# Fitting a nanobody to a DUF4258 domain

A binder at this site had to satisfy greasy and polar groups lying side by side: exposed aromatic rings, strands and loops with backbone groups open to hydrogen bonding, and charges of both signs. The target was a DUF4258 domain-containing protein from Chloroflexota, possibly a single domain of it, and the binder was a 125-residue nanobody. Every structure and binding outcome here came from a prediction model, not from measurement.

Target sequence: MSLRDIQERIQTNNYCLTRHALEECRARQIRLQDVKDAVSNGKVIETHVDDWGFDCFLVAGERFKGDVIHVACKIVEDVLQINMVYYPHPHLWEIDRKRKKR

Starting nanobody: QVQLQESGGGLVQPGGSLRLSCAASGFTSSRWLVGWFRQAPGKEREFVAASFWGGDSTNYADSVKGRFTISTDNAKNTVYLQMNSLNSGDTAVYYCAAKKVNLEFYADDDDTAYWGQGTQVTVSS

Computed backbone of the complex, before any changes:
Amino acid sequence: MSLRDIQERIQTNNYCLTRHALEECRARQIRLQDVKDAVSNGKVIETHVDDWGFDCFLVAGERFKGDVIHVACKIVEDVLQINMVYYPHPHLWEIDRKRKKR
Amino acid sequence: QVQLQESGGGLVQPGGSLRLSCAASGFTSSRWLVGWFRQAPGKEREFVAASFWGGDSTNYADSVKGRFTISTDNAKNTVYLQMNSLNSGDTAVYYCAAKKVNLEFYADDDDTAYWGQGTQVTVSS
Repeated sequence: MSLRDIQERIQTNNYCLTRHALEECRARQIRLQDVKDAVSNGKVIETHVDDWGFDCFLVAGERFKGDVIHVACKIVEDVLQINMVYYPHPHLWEIDRKRKKR
Repeated sequence: QVQLQESGGGLVQPGGSLRLSCAASGFTSSRWLVGWFRQAPGKEREFVAASFWGGDSTNYADSVKGRFTISTDNAKNTVYLQMNSLNSGDTAVYYCAAKKVNLEFYADDDDTAYWGQGTQVTVSS
């Protein structure tokens, strides 16, 4: 499963947002198009395995130059499920790229 | 209402095989993720294998890849776990589990998981 597979699902509208992801977008004034742009031009910066053994991805991408958001997602069946969208916090992440280790 | 009932556990020698079954009922028209988890004495319950009901997408814990196979049978409403090349580290109570997966755009994500009562697998020489 690659970044290309994630991006294809965005381009073909084969994706969904969880309620939590939608609420975060509203709270942060992040539009759906902003999420699509960030994924389309972003990169995978972290992977992990959820409680049910599925690969989860953290994509870092820009809405526009200099405005980085993180998009947490996974592919469920053939649908990209977007679970979280947020602005990286400098104290928890190296600038725009990786979760700081605890 | 969702009901899950495991069977097929027992005592087996190292290197042996066992097939667990989980009779499942009460699934609605939603997509369902089904799977197997296990709990050894004194340890936390851990993931073993998962599959989408009626789908081809499967996931396995690293400790069981290549030895265990999850499958579903729509005609029998049954989830299987085929366990091969068993070793003492596989001794545990095995639980069948299911959860609803919502893939509709903007739909709520329901995290409720349903569990069977468990079946004991014991691998001993």

Residues are numbered sequentially along each chain, not by an antibody scheme. At the start, the binder's Leu33, Phe37, Phe47, Ala97 and Lys99 surrounded the target's Trp52. The binder's CDR3 loop ran past the target's Tyr15 to Leu22, with binder Asp108 forming a salt bridge to target Arg19. Each step was made on the best design so far and compared with it.

## 1. Phe105→Tyr

Phe105→Tyr, in CDR3, left predicted binding about the same and was not kept. Phenylalanine had rested against the target's Tyr15, Leu17 and Leu32. Tyrosine held on to Tyr15 and Leu32, but its hydroxyl found no hydrogen-bond partner.

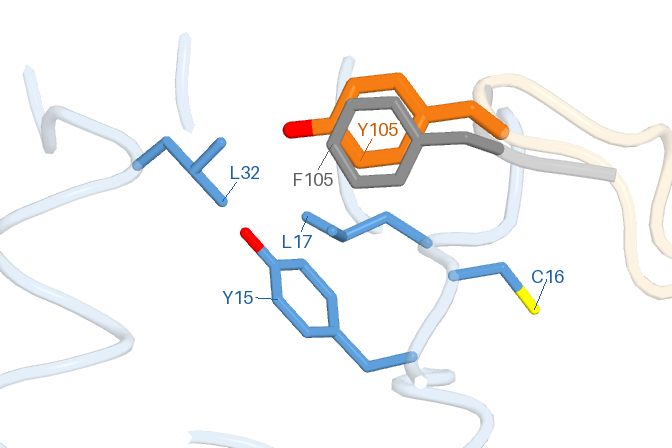
Phe105→Tyr beside the target's Tyr15, Leu17 and Leu32, with the old side chain gray, the new one orange and target residues blue. These views use one predicted model apiece and draw its polar contacts as dashes; a bond that most other predictions lack is treated as absent in the text.

## 2. Ser57→Ile and Phe105→Leu

Ser57→Ile in CDR2, with Phe105→Leu, made no real difference in silico, so neither was retained. Isoleucine lay against the target's Glu77, which serine had only grazed, while leucine kept just the contact with target Tyr15. Either the changes offset each other or neither mattered much.

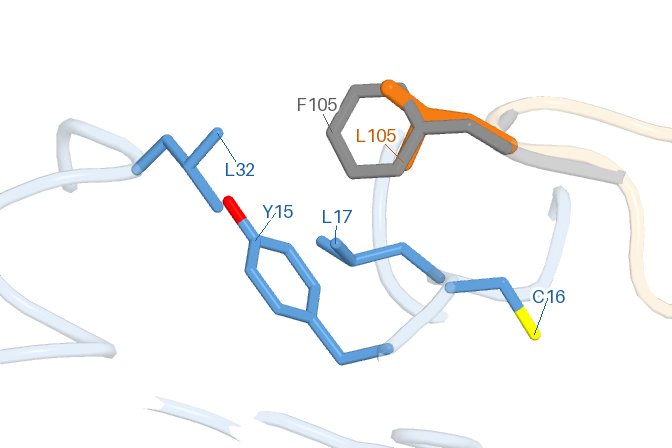
Phe105→Leu with the target's Tyr15, Leu17 and Leu32.

## 3. Phe105→Arg

Phe105→Arg was predicted to bind better and became the best design so far. Arginine still leaned on the target's Tyr15, but it also hydrogen-bonded to the backbone of target Asn13 and Tyr15, and its own backbone paired with that of target Leu17. A long side chain tipped with hydrogen-bond donors apparently suited this strand better than a ring, reaching carbonyls that phenylalanine could not use.

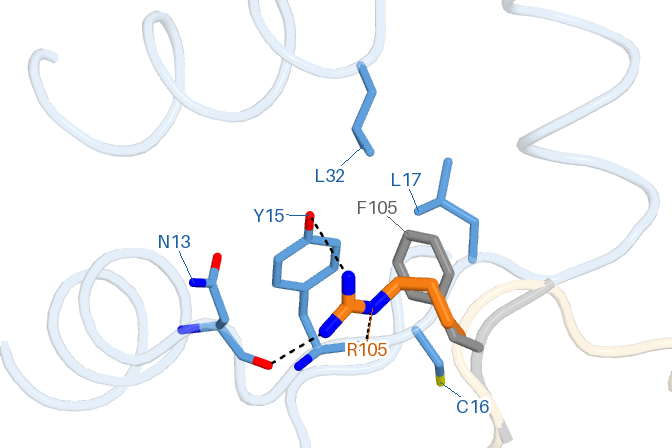
Phe105→Arg with the target's Asn13, Tyr15, Leu17 and Leu32.

## 4. Leu33→Phe and Arg105→Gly

With Leu33→Phe in CDR1 and Arg105→Gly, the binder was far less likely to bind, by the model, and both were dropped. No reliable complex emerged. Glycine could not supply arginine's side-chain bonds, and a ring may have crowded the space where leucine met the target's Trp52 and Phe54. The two effects could not be separated.

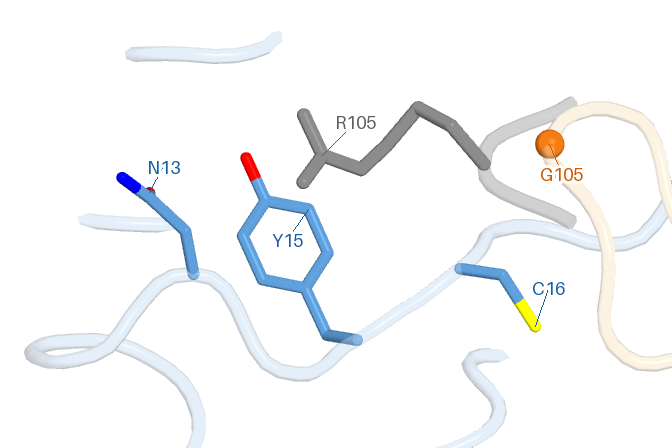
Arg105→Gly with the target's Asn13, Tyr15 and Cys16.

## 5. Ser57→Arg, Glu104→Gly and Ala113→Val

Ser57→Arg, together with Glu104→Gly and Ala113→Val in CDR3, underperformed in silico and was set aside. Arg57 reached the target's Phe54 and the backbone of its Ile75, while Val113 settled against target Trp52. Position 104 was peripheral before and after. These added contacts did not explain the decline, though glycine may have loosened the loop.

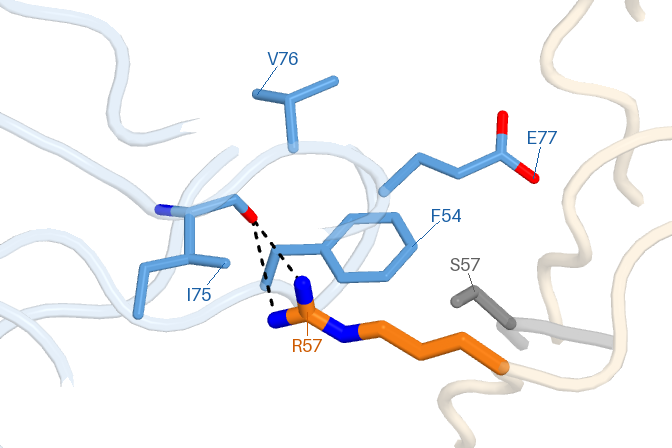
Ser57→Arg with the target's Phe54, Ile75 and Glu77.

## 6. Phe52→Thr and Ala107→Glu

Phe52→Thr in CDR2 and Ala107→Glu in CDR3 were expected to hurt as a pair and were discarded. Threonine gave up contact with the target's Phe54 and Val76 but hydrogen-bonded to its Glu77. Glu107 lost alanine's backbone pairing with target Leu17 and Arg19, and the binder's Arg105 also lost its bond to Leu17. Disrupted strand pairing was a plausible cause, although neither swap was tested alone.

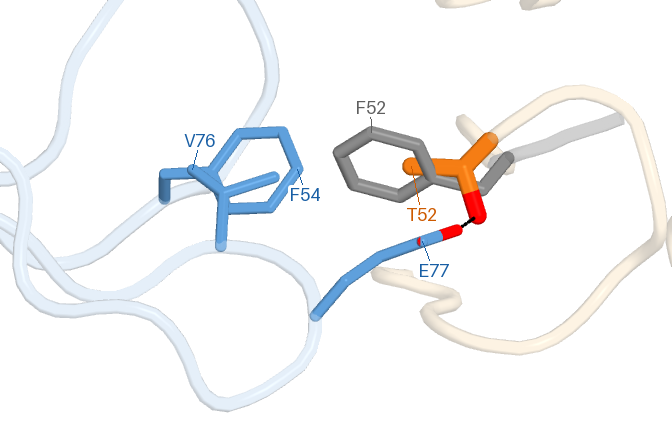
Phe52→Thr with the target's Phe54, Val76 and Glu77.

## 7. Ser29→Pro

Ser29→Pro, in CDR1, had a neutral predicted effect and was not adopted. Neither residue made lasting contact with the target, and the loop seemed to tolerate the stiffer backbone.

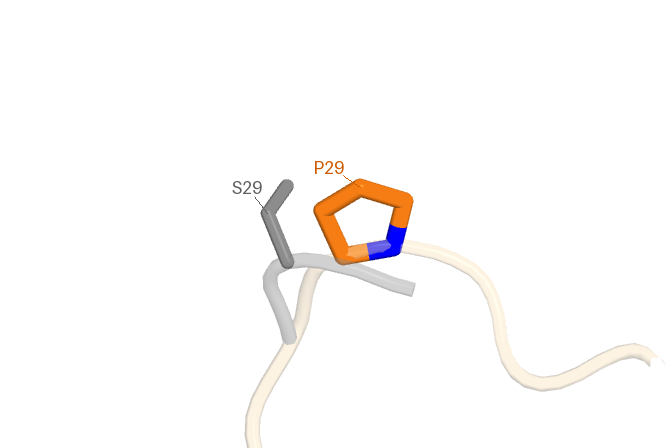
Ser29→Pro, with no target residue near enough to draw.

## 8. Leu103→Ile

Leu103→Ile, in CDR3, was predicted to bind worse, so leucine stayed. Both isomers touched the target's Val76 and Val79, and the backbone of binder Asn102 even gained a hydrogen bond to target Gln81. The contacts offered no explanation, but isoleucine branches closer to the backbone and may have fitted the loop less well.

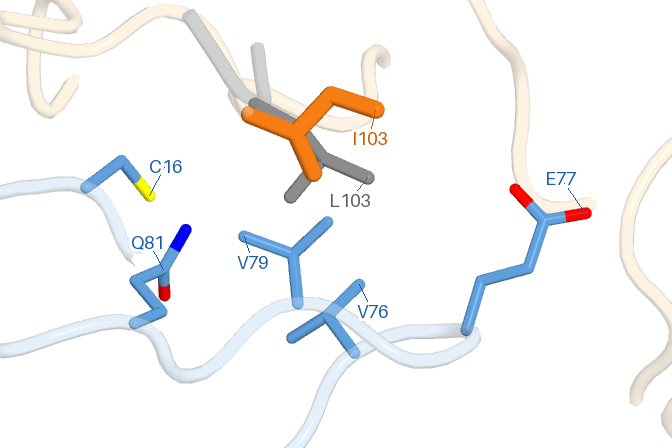
Leu103→Ile with the target's Val76, Val79 and Gln81.

## 9. Phe52→Val

Phe52→Val outperformed the best design so far in silico and was carried forward. The ring had covered the target's Phe54, Val76 and Glu77, whereas valine touched only Glu77. However, the binder's Asp56 and Ser57 now hydrogen-bonded to that glutamate. Removing bulk probably let CDR2 settle against it. Threonine is similar in size, which suggests that step 6 suffered from its polarity or from the accompanying swap.

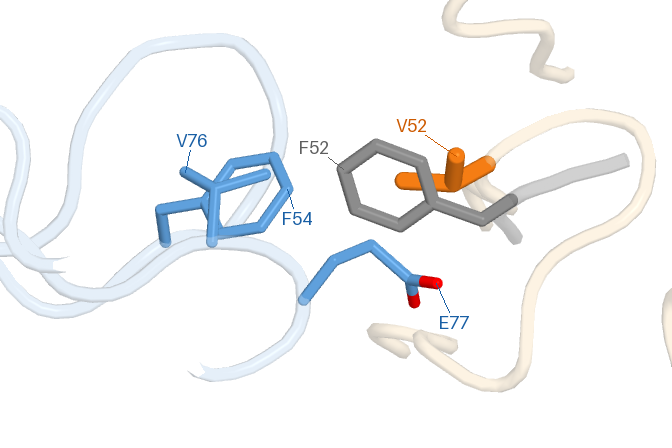
Phe52→Val with the target's Phe54, Val76 and Glu77.

## 10. Asn102→Asp and Ala113→Val

The CDR3 swaps Asn102→Asp and Ala113→Val were together expected to help, and both were kept. Position 102 lost a backbone hydrogen bond to the target's Gln81 and only brushed target Cys16. Valine pressed against target Trp52, which alanine had hardly reached. Elsewhere, binder Phe47 met target Asp51 and binder Leu103 met target Glu77, although binder Ala107 lost its backbone bond to target Arg19.

Fuller burial of the tryptophan was a reasonable explanation, but Val113 had also appeared in the weaker design of step 5 and could not be credited alone.

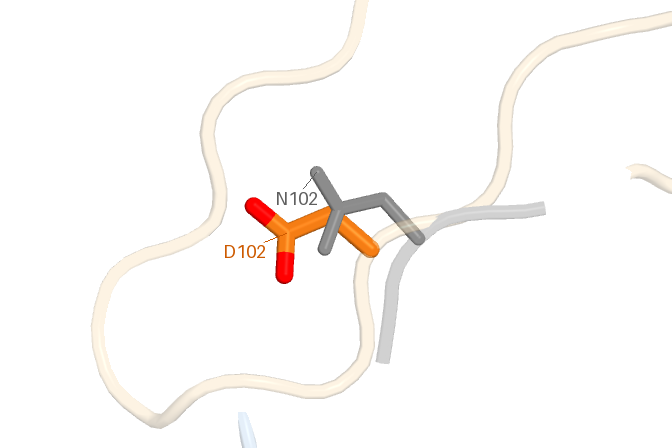
Asn102→Asp, with no target residue near enough to draw.

## 11. Ser29→Pro, Arg105→Leu and Asp110→Asn

Combining Ser29→Pro, Arg105→Leu and Asp110→Asn gave a design predicted to bind much worse, and it was rejected. Leucine preserved the contact with the target's Tyr15 and the backbone pairing with its Leu17, but lost the side-chain hydrogen bonds to target Asn13 and Tyr15. Binder Asp109 also lost a bond to target Arg19. Since Pro29 had been harmless alone and CDR3 position 110 had only skimmed Arg19, losing arginine was the likeliest cause.

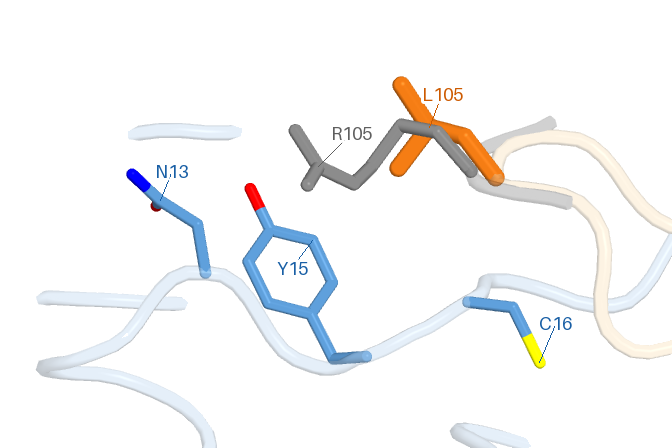
Arg105→Leu with the target's Asn13, Tyr15 and Cys16.

## 12. Trp53→Leu, Ser57→Lys and Asp110→Ser

Trp53→Leu and Ser57→Lys in CDR2, plus Asp110→Ser, made the binder more likely to bind, by the model, and all three went forward. Neither Leu53 nor Ser110 made steady contact with the target. Lysine gave up serine's side-chain hydrogen bonds to the target's Glu77 but kept the backbone one, lay along that residue and formed a salt bridge with target Asp78. A positive charge suited this acidic loop, though its share of the gain was not isolated.

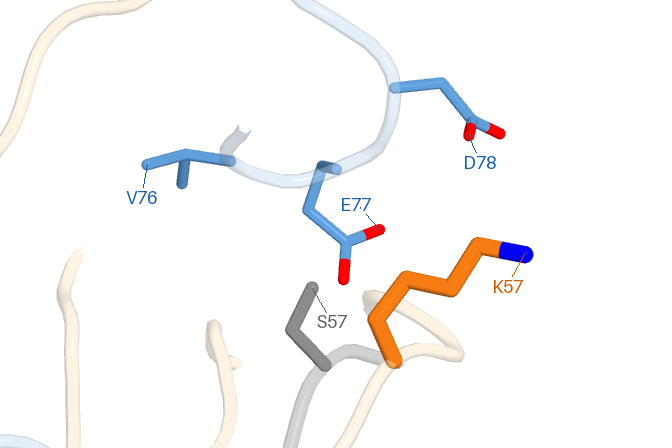
Ser57→Lys with the target's Val76, Glu77 and Asp78.

## 13. Asp109→Gly

On its own, Asp109→Gly in CDR3 underperformed severely in silico and was not kept. Aspartate had rested on the target's Thr18 and hydrogen-bonded to the backbone of its Arg19, and glycine did neither. The distant salt bridge from binder Lys57 to target Asp78 also vanished, and contacts gained elsewhere did not compensate. Asp109 therefore seemed to help position the whole binder.

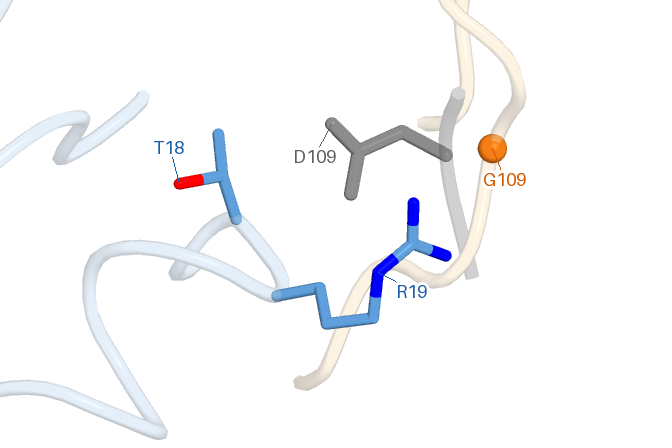
Asp109→Gly with the target's Thr18 and Arg19.

## 14. Asn59→Gly, Tyr106→Lys and Asp108→Trp

Asn59→Gly in CDR2, with Tyr106→Lys and Asp108→Trp in CDR3, was expected to hurt badly and was abandoned. The model could not place this binder with confidence. Asn59 had bonded to the backbone of the target's Trp52 and lain against its Gly53 and Phe54. Tyr106 had covered target Leu22, and Asp108 had paired with target Arg19. Any of these losses could have contributed.

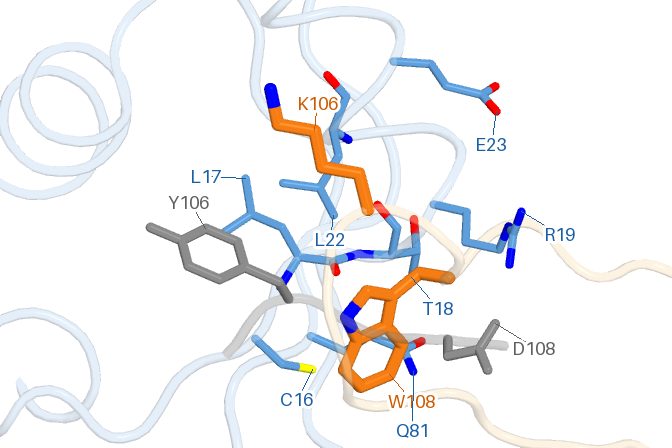
Asp108→Trp and Tyr106→Lys, laid onto the earlier design's pose, with the target's Thr18, Arg19 and Leu22.

## 15. Leu33→Asn, Ala97→Pro and Arg105→Tyr

The variant carrying Leu33→Asn, Ala97→Pro and Arg105→Tyr was predicted to bind far worse and went no further. Its pose was too uncertain to read. Leu33 and Ala97, at the base of CDR3, had both lined the pocket for the target's Trp52. Asparagine would make that pocket more polar, proline could distort it, and tyrosine lacked arginine's set of donors, so blame could not be assigned.

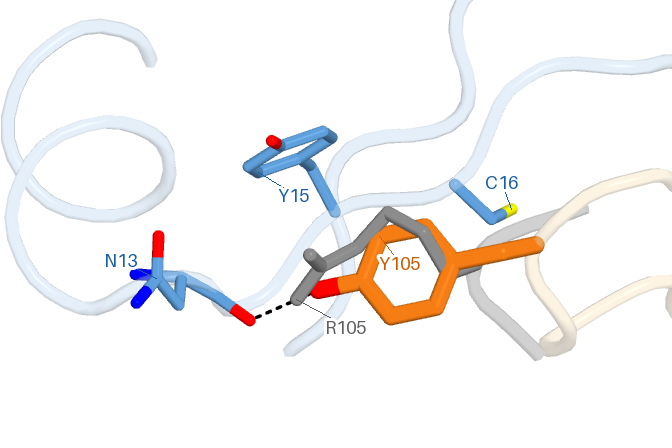
Arg105→Tyr with the target's Asn13, Tyr15 and Cys16.

## 16. Lys57→Arg

Lys57→Arg performed about equally in silico, and lysine remained. Arginine kept the backbone hydrogen bond and packing with the target's Glu77 but not the salt bridge to its Asp78. That particular bridge thus appeared dispensable, at least with a positive charge still nearby.

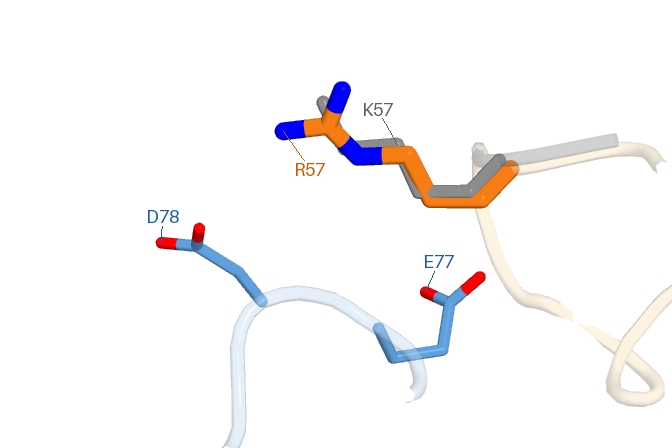
Lys57→Arg with the target's Glu77 and Asp78.

## 17. Val34→Met and Arg105→Gly

Val34→Met in CDR1, paired with Arg105→Gly, left the binder much less likely to bind, by the model, and neither was kept. Position 34 stayed at the fringe of the target's Trp52. Glycine lost the hydrogen bonds to target Asn13, Tyr15 and Leu17, and binder Asp109 again let go of target Arg19. This pointed to the missing arginine, although methionine could also have disturbed the nanobody's core.

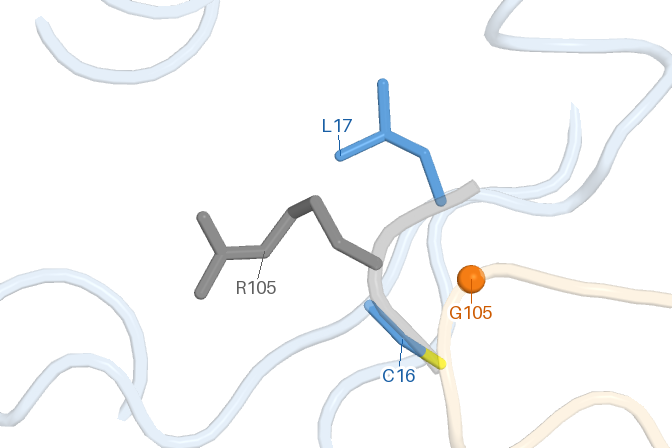
Arg105→Gly with the target's Cys16 and Leu17, the old binder laid onto the new pose.

## What the target wants from a binder

The best design overall came from step 12. It carried Phe52→Val, Trp53→Leu, Ser57→Lys, Asn102→Asp, Phe105→Arg, Asp110→Ser and Ala113→Val, and was predicted to bind far better than the start, with a confidently modelled interface.

Final nanobody: QVQLQESGGGLVQPGGSLRLSCAASGFTSSRWLVGWFRQAPGKEREFVAASVLGGDKTNYADSVKGRFTISTDNAKNTVYLQMNSLNSGDTAVYYCAAKKVDLERYADDSDTVYWGQGTQVTVSS

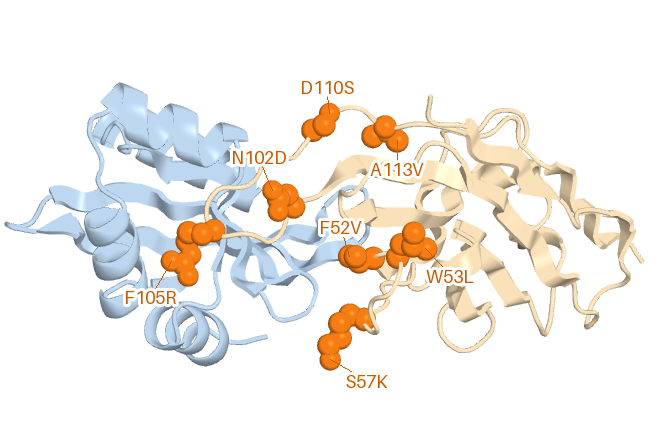
The final complex, with the target pale blue, the binder pale orange and side chains that differ from the start as orange spheres.

Along the target's Asn13 to Arg19, the predictions favored hydrogen bonds to the backbone. Single swaps supported the binder's Arg105 and Asp109 most clearly. Between them, binder Ala107 paired with the strand, Tyr106 covered target Leu22 and Asp108 matched the charge of target Arg19.

Around the target's Trp52, the favored designs had a largely nonpolar pocket made of binder Leu33, Phe37, Phe47, Ala97, Val113 and the stem of Lys99, with Asn59 bonding to the target backbone. Near the target's Val76 to Val79, the predictions preferred leucine at binder position 103 and a compact valine at 52, and accepted lysine or arginine at 57 beside the acidic residues.

The predictions argued against glycine at binder position 109, isoleucine at 103 and any of the tested replacements for Arg105. With less certainty, because the swaps came in groups, they also discouraged glutamate at 107 and changes to Leu33, Asn59, Ala97, Tyr106 or Asp108.